# Design review: a nanobody against a Lacticaseibacillus ABM domain-containing protein

The target is an ABM domain-containing protein from Lacticaseibacillus.

Target sequence: MTQRVQIVLGSKRFLKRFFKEYQTPLLFMKPLTKGANYGLLDVEAKVPFVAPMAYDTLAMDGSIENRGYIQLAYYHLTEDEVPVFTDQFKTLLKQRDQLQGNLALGLFVKDDKARDYLVLSQWERTLDVFASKSTPLWKPINKFMERAAKGQGYHDANYQIISPDDEDNDEKDD

Starting nanobody, numbered sequentially rather than by an antibody scheme: QVQLVESGGGLVQAGGSLRLSCAASGSIFKIFDVGWYRQAPGKQRELVAAISRDGEKAYADSVKGRFTLSRDNAKNTVYLQMNSLKPEDTAVYYCNVGSGSHYWGQGTQVTVSS

Predicted complex (target, then binder):
């Protein structure tokens, strides 16, 4: 059962060295936005990174797999929003089997107590993310996104899970 | 609340091109992802393309390589460039925001003749 995750962002070259060094299951994340940083996702939180973004698991369903696409959605919530958001997310989580193409879905809280929350979702296809967020199932969560985004308290990043040994990945962009 | 108006449809021969526009009213358009849907007669509305607030794009397999999304947040507009059109692309095209809005406009008709 995943209790904590860690995320490190950086260049492909820098993160590839880390990936080769450790035997824990790390996921290598290529950004979908050209020019953005790559990521390593440490699903067991075992790698002793110097300054990771570290998150404790509040609720999760499914297993994070070494394939497909990941969206990391970051919410800065108010004190009053935290319990409502958490309850609404757990309700969505119980209905995860209705989200076409979803492989895993989890809610995490940053280990800094600033009310920074991470929704991690993993998908078979990039379009599945938008399709799921457009259903009534996501509407309660989307209300929090809309409020947070007006105050710069929301952002997301989208990644393809890759093998770092696939040397052709960067050359396929053009 | 965000209201969206579709335009740019028309009649075109197979192999031709059209450019659809999705124009928004509302000062917060830039915080939404936007999707293009289509509905052919007697069929369900289907999502064919989506563009994130940051310009990340995704396409259904049936249109990949032929349709191209772009967005101009200064103009509150998303564009769908449709190339190599086929008769099976004939449909009413709609845009909507990624927040599950139930507001659907009248759409814009695209008719591709063989």
């Amino acid at each position: 059962m995943t209790q904590r995750v860690q995320i490190v962002l950086g260049s492909k070259r820098f993160l590839k060295r880390f990936f080769k060094e450790y035997q824990t299951p790390l996921l290598f994340m290529k950004p979908l936005t050209k020019g953005a940083n790559y990521g390593l996702l440490d699903v067991e939180a075992k790698v002793p990174f110097v300054a990771p973004m570290a998150y404790d698991t509040l609720a999760m369903d499914g297993s994070i797999e070494n394939r497909g696409y990941i969206q990391l959605a970051y919410y800065h919530l108010t004190e009053d929003e935290v319990p409502v958001f958490t309850d609404q997310f757990k309700t969505l989580l119980k209905q995860r089997d209705q989200l076409q193409g979803n492989l895993a879905l989890g809610l995490f809280v940053k280990d800094d107590k600033a009310r920074d929350y991470l929704v991690l979702s993993q998908w078979e296809r990039t379009l599945d993310v938008f399709a799921s967020k457009s259903t009534p199932l996501w509407k309660p969560i989307n209300k929090f996104m809309e409020r947070a985004a007006k105050g710069q308290g929301y952002h997301d990043a989208n990644y393809q899970i890759i093998s770092p040994d696939d040397e052709d990945n960067d050359e396929k962009d053009d | 609340q965000v209201q969206l108006v579709e335009s740019g449809g028309g009649l075109v021969q197979a192999g031709g091109s059209l450019r659809l526009s999705c124009a928004a009213s509302g000062s917060i358009f830039k915080i939404f992802d936007v999707g293009w849907y289509r509905q052919a007669p007697g069929k369900q509305r289907e999502l064919v393309a989506a563009i994130s607030r940051d310009g990340e794009k995704a396409y259904a397999d049936s249109v990949k390589g032929r349709f191209t999304l772009s967005r101009d947040n200064a103009k509150n507009t998303v564009y769908l460039q449709m190339n190599s059109l086929k008769p099976e692309d004939t449909a009413v095209y709609y845009c909507n925001v990624g927040s599950g809005s139930h507001y659907w406009g009248q759409g814009t008709q695209v008719t591709v003749s063989s």

Nothing here was measured in the laboratory; all structures and effects on binding are computational predictions.

## CDR3 and CDR1 along the target's helices

The first variant carried Ser99→Thr in CDR3, where the serine made a backbone hydrogen bond with the target's Asn142. Given this mutation, the binder was predicted to bind much as before. Threonine kept the bond and also packed against Asn142, apparently too small an addition to matter alone. The starting design remained the baseline.

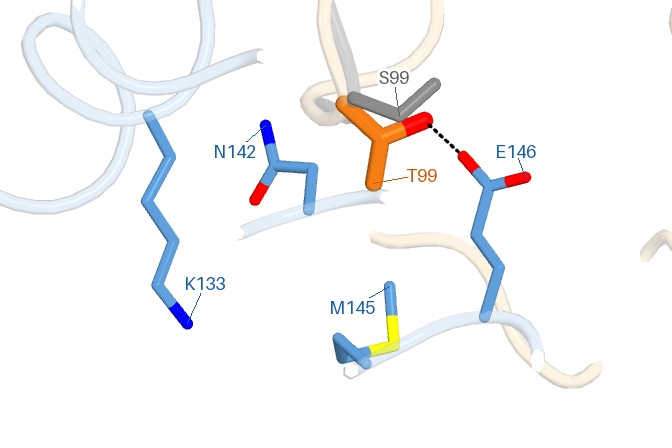
Ser99→Thr beside target Lys133, Asn142, Met145 and Glu146, with the old side chain in gray, the new one in orange and target residues in blue. These views use one predicted model apiece and draw its polar contacts as dashes; the text goes by what most predictions agree on, which may be fewer bonds.

Phe32→Tyr/Ser99→Thr combined that mutation with one in CDR1, where Phe32 lay against the target's Glu146. The pair probably tightened binding, according to the prediction, and became the baseline. Tyr32 still rested on Glu146, while Thr99 now packed against it and hydrogen-bonded to it as well. A hydroxyl-bearing ring plausibly suits an acidic neighbor, but tyrosine was not tried without threonine, so the gain may have needed both.

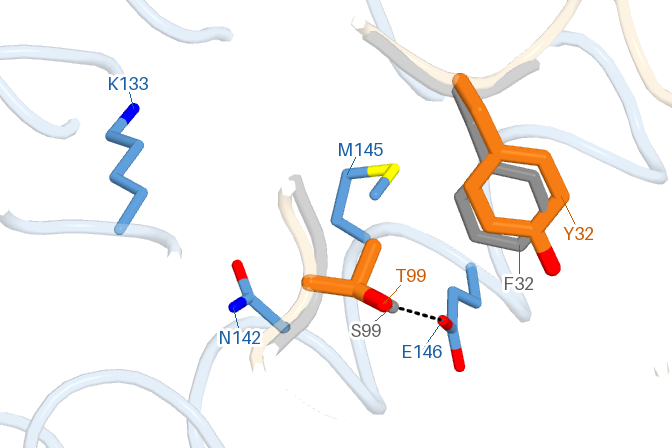
Phe32→Tyr/Ser99→Thr with target Lys133, Asn142, Met145 and Glu146.

Gly35→Asn added a side chain at a CDR1 position that only grazed the target's Phe130. Against the baseline, the computed binding was better, and the mutation was carried forward. Asn35 itself merely brushed target Phe130 and Ser134. Elsewhere, the binder's Ser52 and Ala58 settled onto Phe130 and its Glu56 bonded to the backbone of target Asn158, although Thr99 stopped packing on Glu146. The benefit may therefore have been indirect, from a better seating of the surrounding residues.

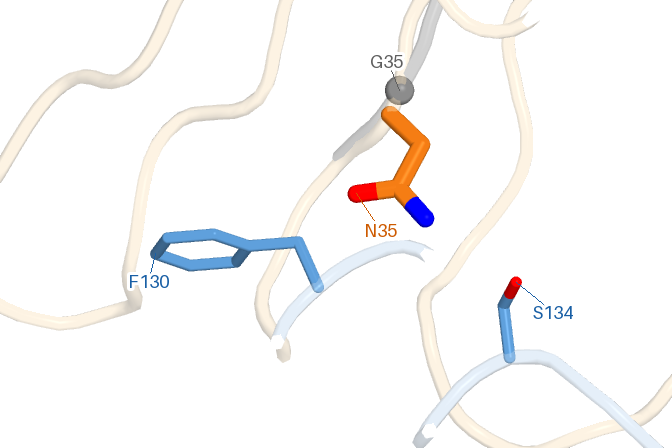
Gly35→Asn with target Phe130 and Ser134.

## Around the target's Phe130

Asp33→Tyr replaced a CDR1 residue that packed on target Phe130 and sat near the like-charged Asp156. Were the binder to take it on, the predicted result would be a large loss of binding. Locally the tyrosine looked attractive, keeping the Phe130 contact and hydrogen-bonding to target Gln71 and Asp156. However, the binder's Ile31 came away from Ala149 and its Leu47 from Phe130. The bulky ring probably shifted the fit at a cost that the new bonds could not repay.

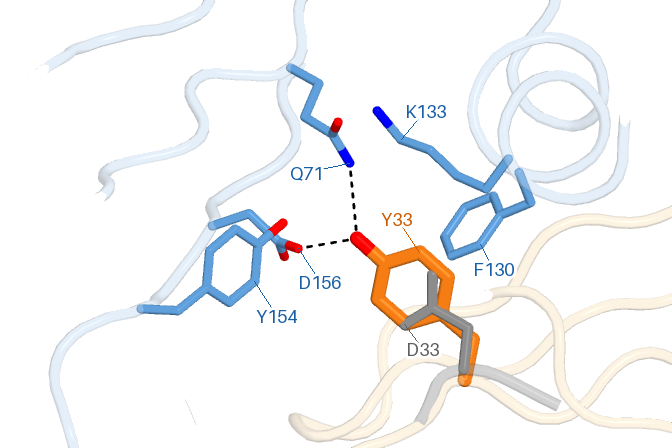
Asp33→Tyr with target Gln71, Phe130, Lys133, Tyr154 and Asp156.

Asp33→Asn/Ile51→Trp removed the same charge with little change in size, and enlarged a CDR2 residue that had no consistent contact with the target. With these mutations, the binder was expected to bind far worse. No reliable complex was modelled, leaving no contacts to interpret. Tryptophan may have disturbed the nanobody's own packing, or the aspartate may have been needed; the variant could not separate the two.

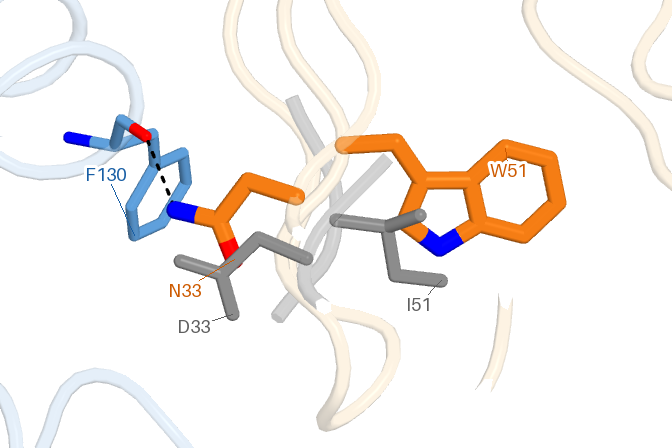
Asp33→Asn/Ile51→Trp with target Phe130.

Ala58→Lys altered a CDR2 residue nestled against target Thr126, Leu127 and Phe130. In the prediction, it left the binder holding the target far less tightly. The model could not place this variant with confidence. A long, charged side chain was probably hard to accommodate on a close-fitting, largely nonpolar patch.

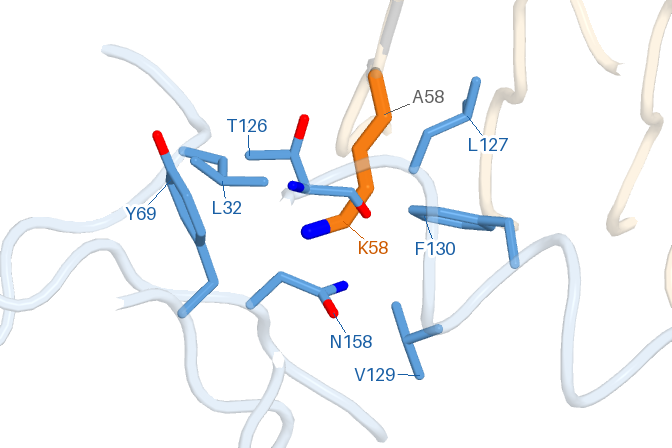
Ala58→Lys laid onto the earlier design's pose, with target Leu32, Tyr69, Thr126, Leu127, Val129, Phe130 and Asn158.

## CDR1 and CDR2 across the helical face

Ile31→Phe enlarged a CDR1 residue that rested on target Ala149 and Lys150. Compared with the baseline, computed binding was about equivalent, and the mutation was not kept. The ring touched the same residues. The binder's Ile28 gained contact with Glu146 and Tyr32 with Met145, and Asn35 bonded to the backbone of Phe130, but Leu47 lost its hold on that residue. These shifts may have cancelled, and either hydrophobic side chain seemed acceptable here.

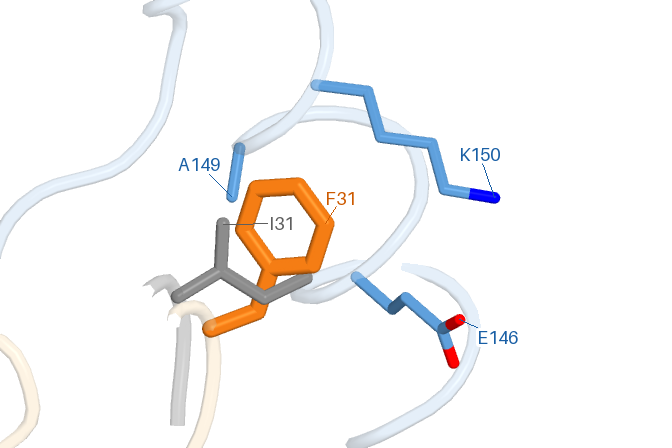
Ile31→Phe with target Glu146, Ala149 and Lys150.

Asp33→Val/Ala58→Leu put branched hydrophobic side chains at positions that both touched target Phe130, with Ala58 also meeting Thr126 and Leu127. The expected result was a severe loss of binding. No dependable binding arrangement emerged. Leucine may have crowded the helix, or valine may have been a poor substitute for aspartate, but neither could be blamed individually.

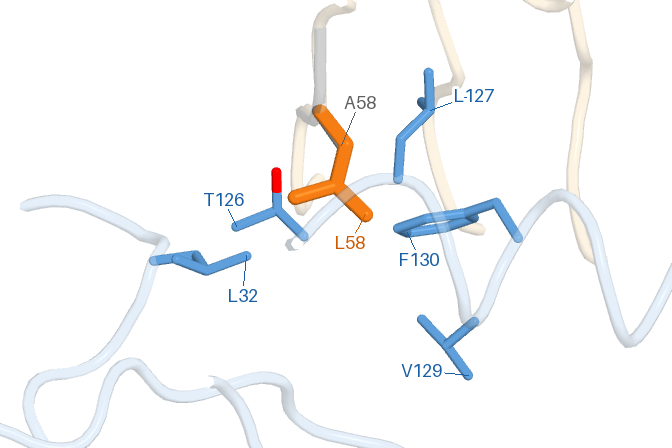
Ala58→Leu from the paired variant, laid onto the earlier design's pose, with target Leu32, Thr126, Leu127, Val129 and Phe130.

Tyr32→Asn exchanged the CDR1 ring lying on target Glu146 for a small amide. Given asparagine, the binder was predicted to bind worse. The new residue only skimmed target Met145 and Glu146, and the binder's Ile31 picked up contact with Glu146. Polarity alone was apparently insufficient, and the position probably needed a ring's reach and broad surface.

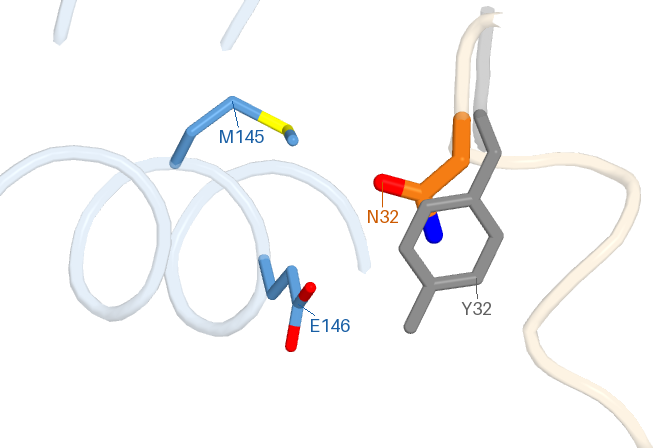
Tyr32→Asn with target Met145 and Glu146.

Ala58→Asn/Gly100→Ser changed the alanine on target Thr126, Leu127 and Phe130, together with a CDR3 glycine that lightly touched Lys133 and Ser134. As modelled, the pair probably left binding about as tight, and the baseline stood. Of alanine's contacts, Asn58 retained only Phe130, while Ser100 brushed Ser134. The binder's Ser52 left Phe130, but Ser101 reached target Thr135 and Pro136, and Asp54 and Glu56 no longer lay close to the like-charged Asp156. Gains may have offset losses, so neither mutation was shown to be neutral alone.

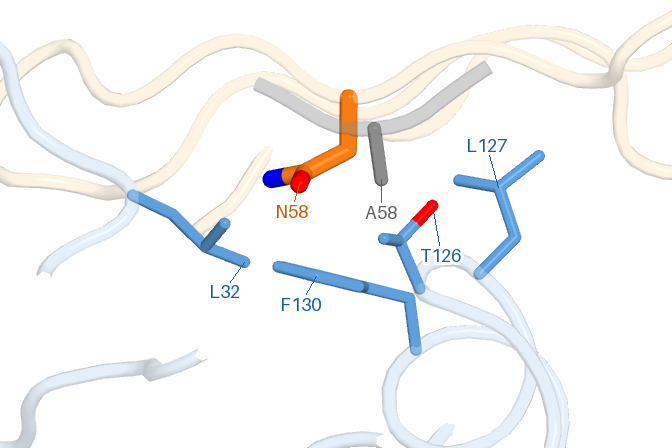
Ala58→Asn from the paired variant, with target Leu32, Thr126, Leu127 and Phe130.

## CDR2 at the target's strand, and the CDR3 edge

Arg53→Ser shortened a CDR2 residue that packed on Tyr154 in the target's strand. Relative to the baseline, predicted binding was far worse. Serine made no lasting contact with the target, and the binder's Ile31 also lost Lys150. Arginine's long, positively charged side chain suits an aromatic partner, and its removal probably freed an anchor on this side of the interface.

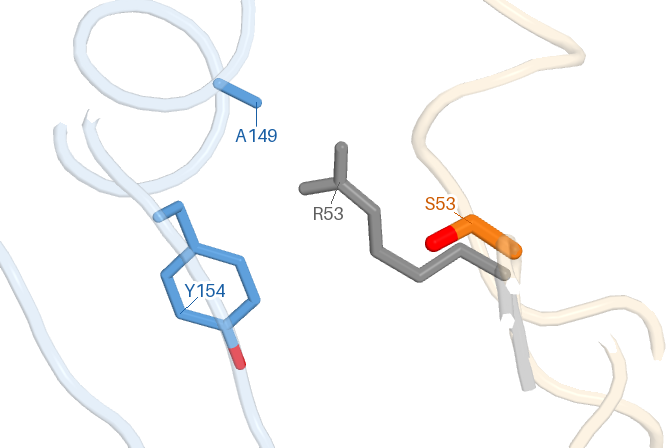
Arg53→Ser with target Ala149 and Tyr154.

Gly100→Lys placed a long, basic side chain where the CDR3 glycine had grazed target Lys133 and Ser134. Were the binder to adopt it, the computed outcome would be a steep drop in binding. The prediction gave no trustworthy pose. Repulsion from Lys133 or a lack of room was a plausible cause, more so than a strict need for glycine, since the serine-containing variant had held up.

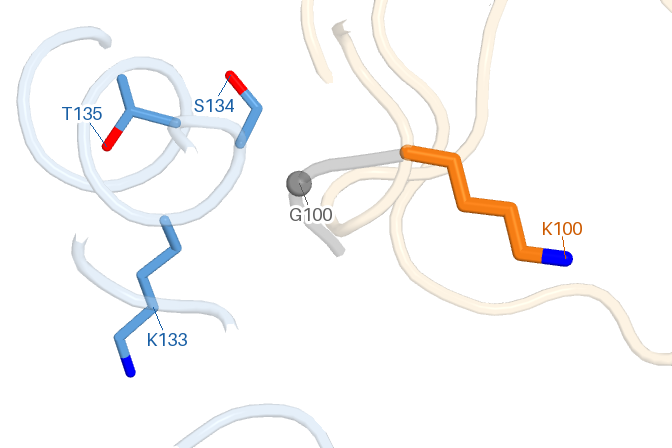
Gly100→Lys laid onto the earlier design's pose, with target Lys133, Ser134 and Thr135.

Glu56→Asp trimmed a CDR2 residue that packed on target Ala157 and Asn158, hydrogen-bonded to the side chain and backbone of Asn158, and lay near Asp156. With the shorter acid, the binder was expected to bind better, and this variant became the baseline. Asp56 kept the bonds to Asn158 and gave up Ala157. It also packed on target Leu32 and bonded to target Thr33, loop contacts that glutamate had made in the starting design but since lost. The binder's Tyr32 gained Met145 too. The shorter, less flexible side chain probably bridged loop and strand more readily, despite remaining near Asp156.

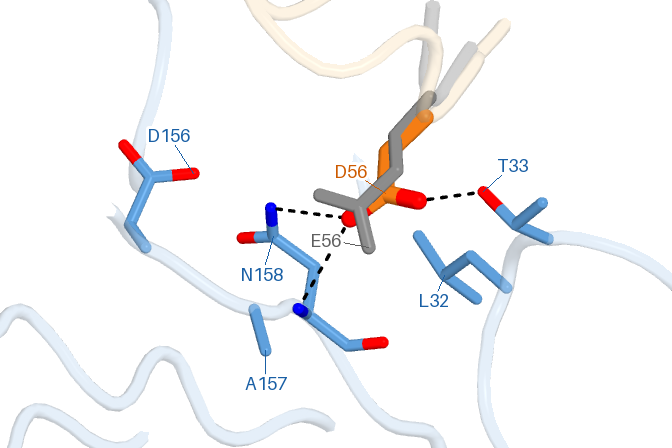
Glu56→Asp with target Leu32, Thr33, Asp156, Ala157 and Asn158.

Arg53→Tyr replaced the arginine, which in this baseline both packed on target Tyr154 and hydrogen-bonded to its backbone. The mutation probably loosened binding, by the model's estimate. Tyrosine packed on Ala149 and Tyr154 but lacked the backbone bond. The binder's Ser52 gained a bond to Asp156 and Asp54 met His155, while Asp56 lost target Leu32. Taken with the serine result, this suggested that bulk supplied only part of arginine's value, with its hydrogen bonding or charge providing the rest.

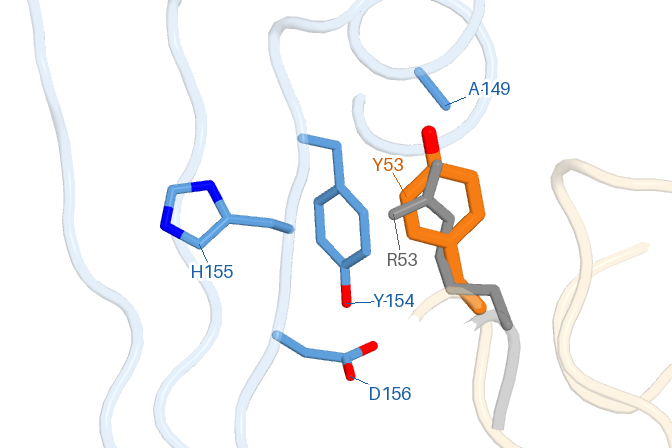
Arg53→Tyr with target Ala149, Tyr154, His155 and Asp156.

Gly100→Val changed the CDR3 glycine, which by now made only glancing contact with target Glu146. Against the baseline, computed binding was essentially unchanged, and glycine was retained. Valine likewise just grazed Glu146. The position seemed to accept a compact, uncharged side chain without profiting from it.

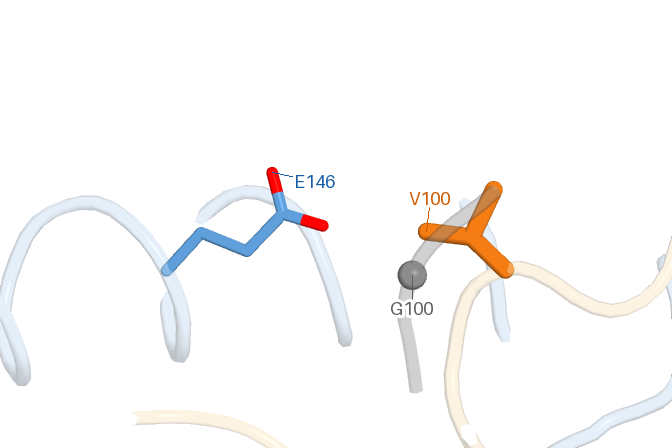
Gly100→Val with target Glu146.

Asn35→Gly/Thr99→Ala removed the asparagine that brushed target Phe130 and Ser134, and shrank the threonine that packed on Lys133, Asn142 and Met145. Were the binder to take on both, the predicted result would be weaker binding, so the baseline stayed. Gly35 had no steady contact. Ala99 packed on Asn142 and made a backbone hydrogen bond with it, but no longer reached Lys133 or Met145. The loss agreed with the earlier benefit of Asn35, although reduced packing at position 99 may also have contributed.

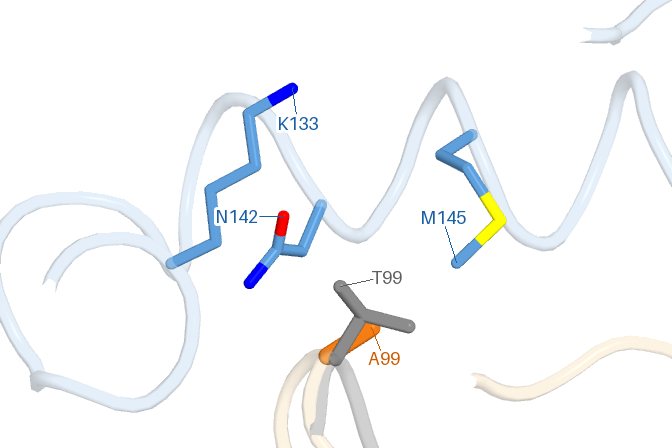
Thr99→Ala from the paired variant, with target Lys133, Asn142 and Met145.

## The best design and the target's preferences

The best design carried Phe32→Tyr/Gly35→Asn/Glu56→Asp/Ser99→Thr. It was predicted to bind far better than the starting nanobody, with a confidently modelled interface.

Final sequence: QVQLVESGGGLVQAGGSLRLSCAASGSIFKIYDVNWYRQAPGKQRELVAAISRDGDKAYADSVKGRFTLSRDNAKNTVYLQMNSLKPEDTAVYYCNVGTGSHYWGQGTQVTVSS

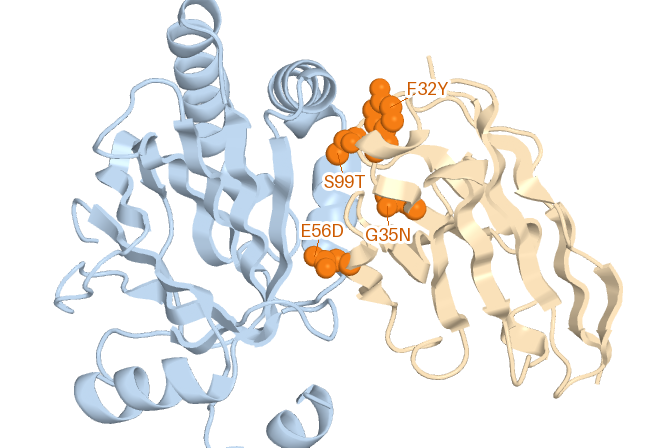
The whole final complex, with the target in pale blue, the binder in pale orange and the side chains that differ from the start as orange spheres.

The predictions favored a close fit around the target's Phe130, supplied by the binder's Asp33, Leu47, Ala50, Ser52 and Ala58. Alanine was a sound choice at position 58, and every variant that replaced Asp33 scored poorly in the models, although only tyrosine was tried alone. Asn35 was preferred to glycine despite its faint direct contact. Nearby, the binder's Tyr37 and Gly98 hydrogen-bonded to target Ser134, but neither was varied.

Along the helix bearing target Met145 to Lys150, the models favored a hydrophobic residue at binder position 31 and a ring at position 32, with Tyr32 ultimately hydrogen-bonding to Glu146. Alongside that tyrosine they favored Thr99, which packed on target Lys133, Asn142 and Met145. At the strand, they preferred Arg53 for packing and backbone bonding at target Tyr154, and a short acid at position 56 to link target Thr33 and Asn158.

The predictions argued against lysine at binder positions 58 and 100, tyrosine at 33, asparagine at 32, and serine or tyrosine at 53. They also gave no support for removing acids simply because they lay near the target's Asp156: the best design kept Asp33, Asp54 and Asp56 all close to it.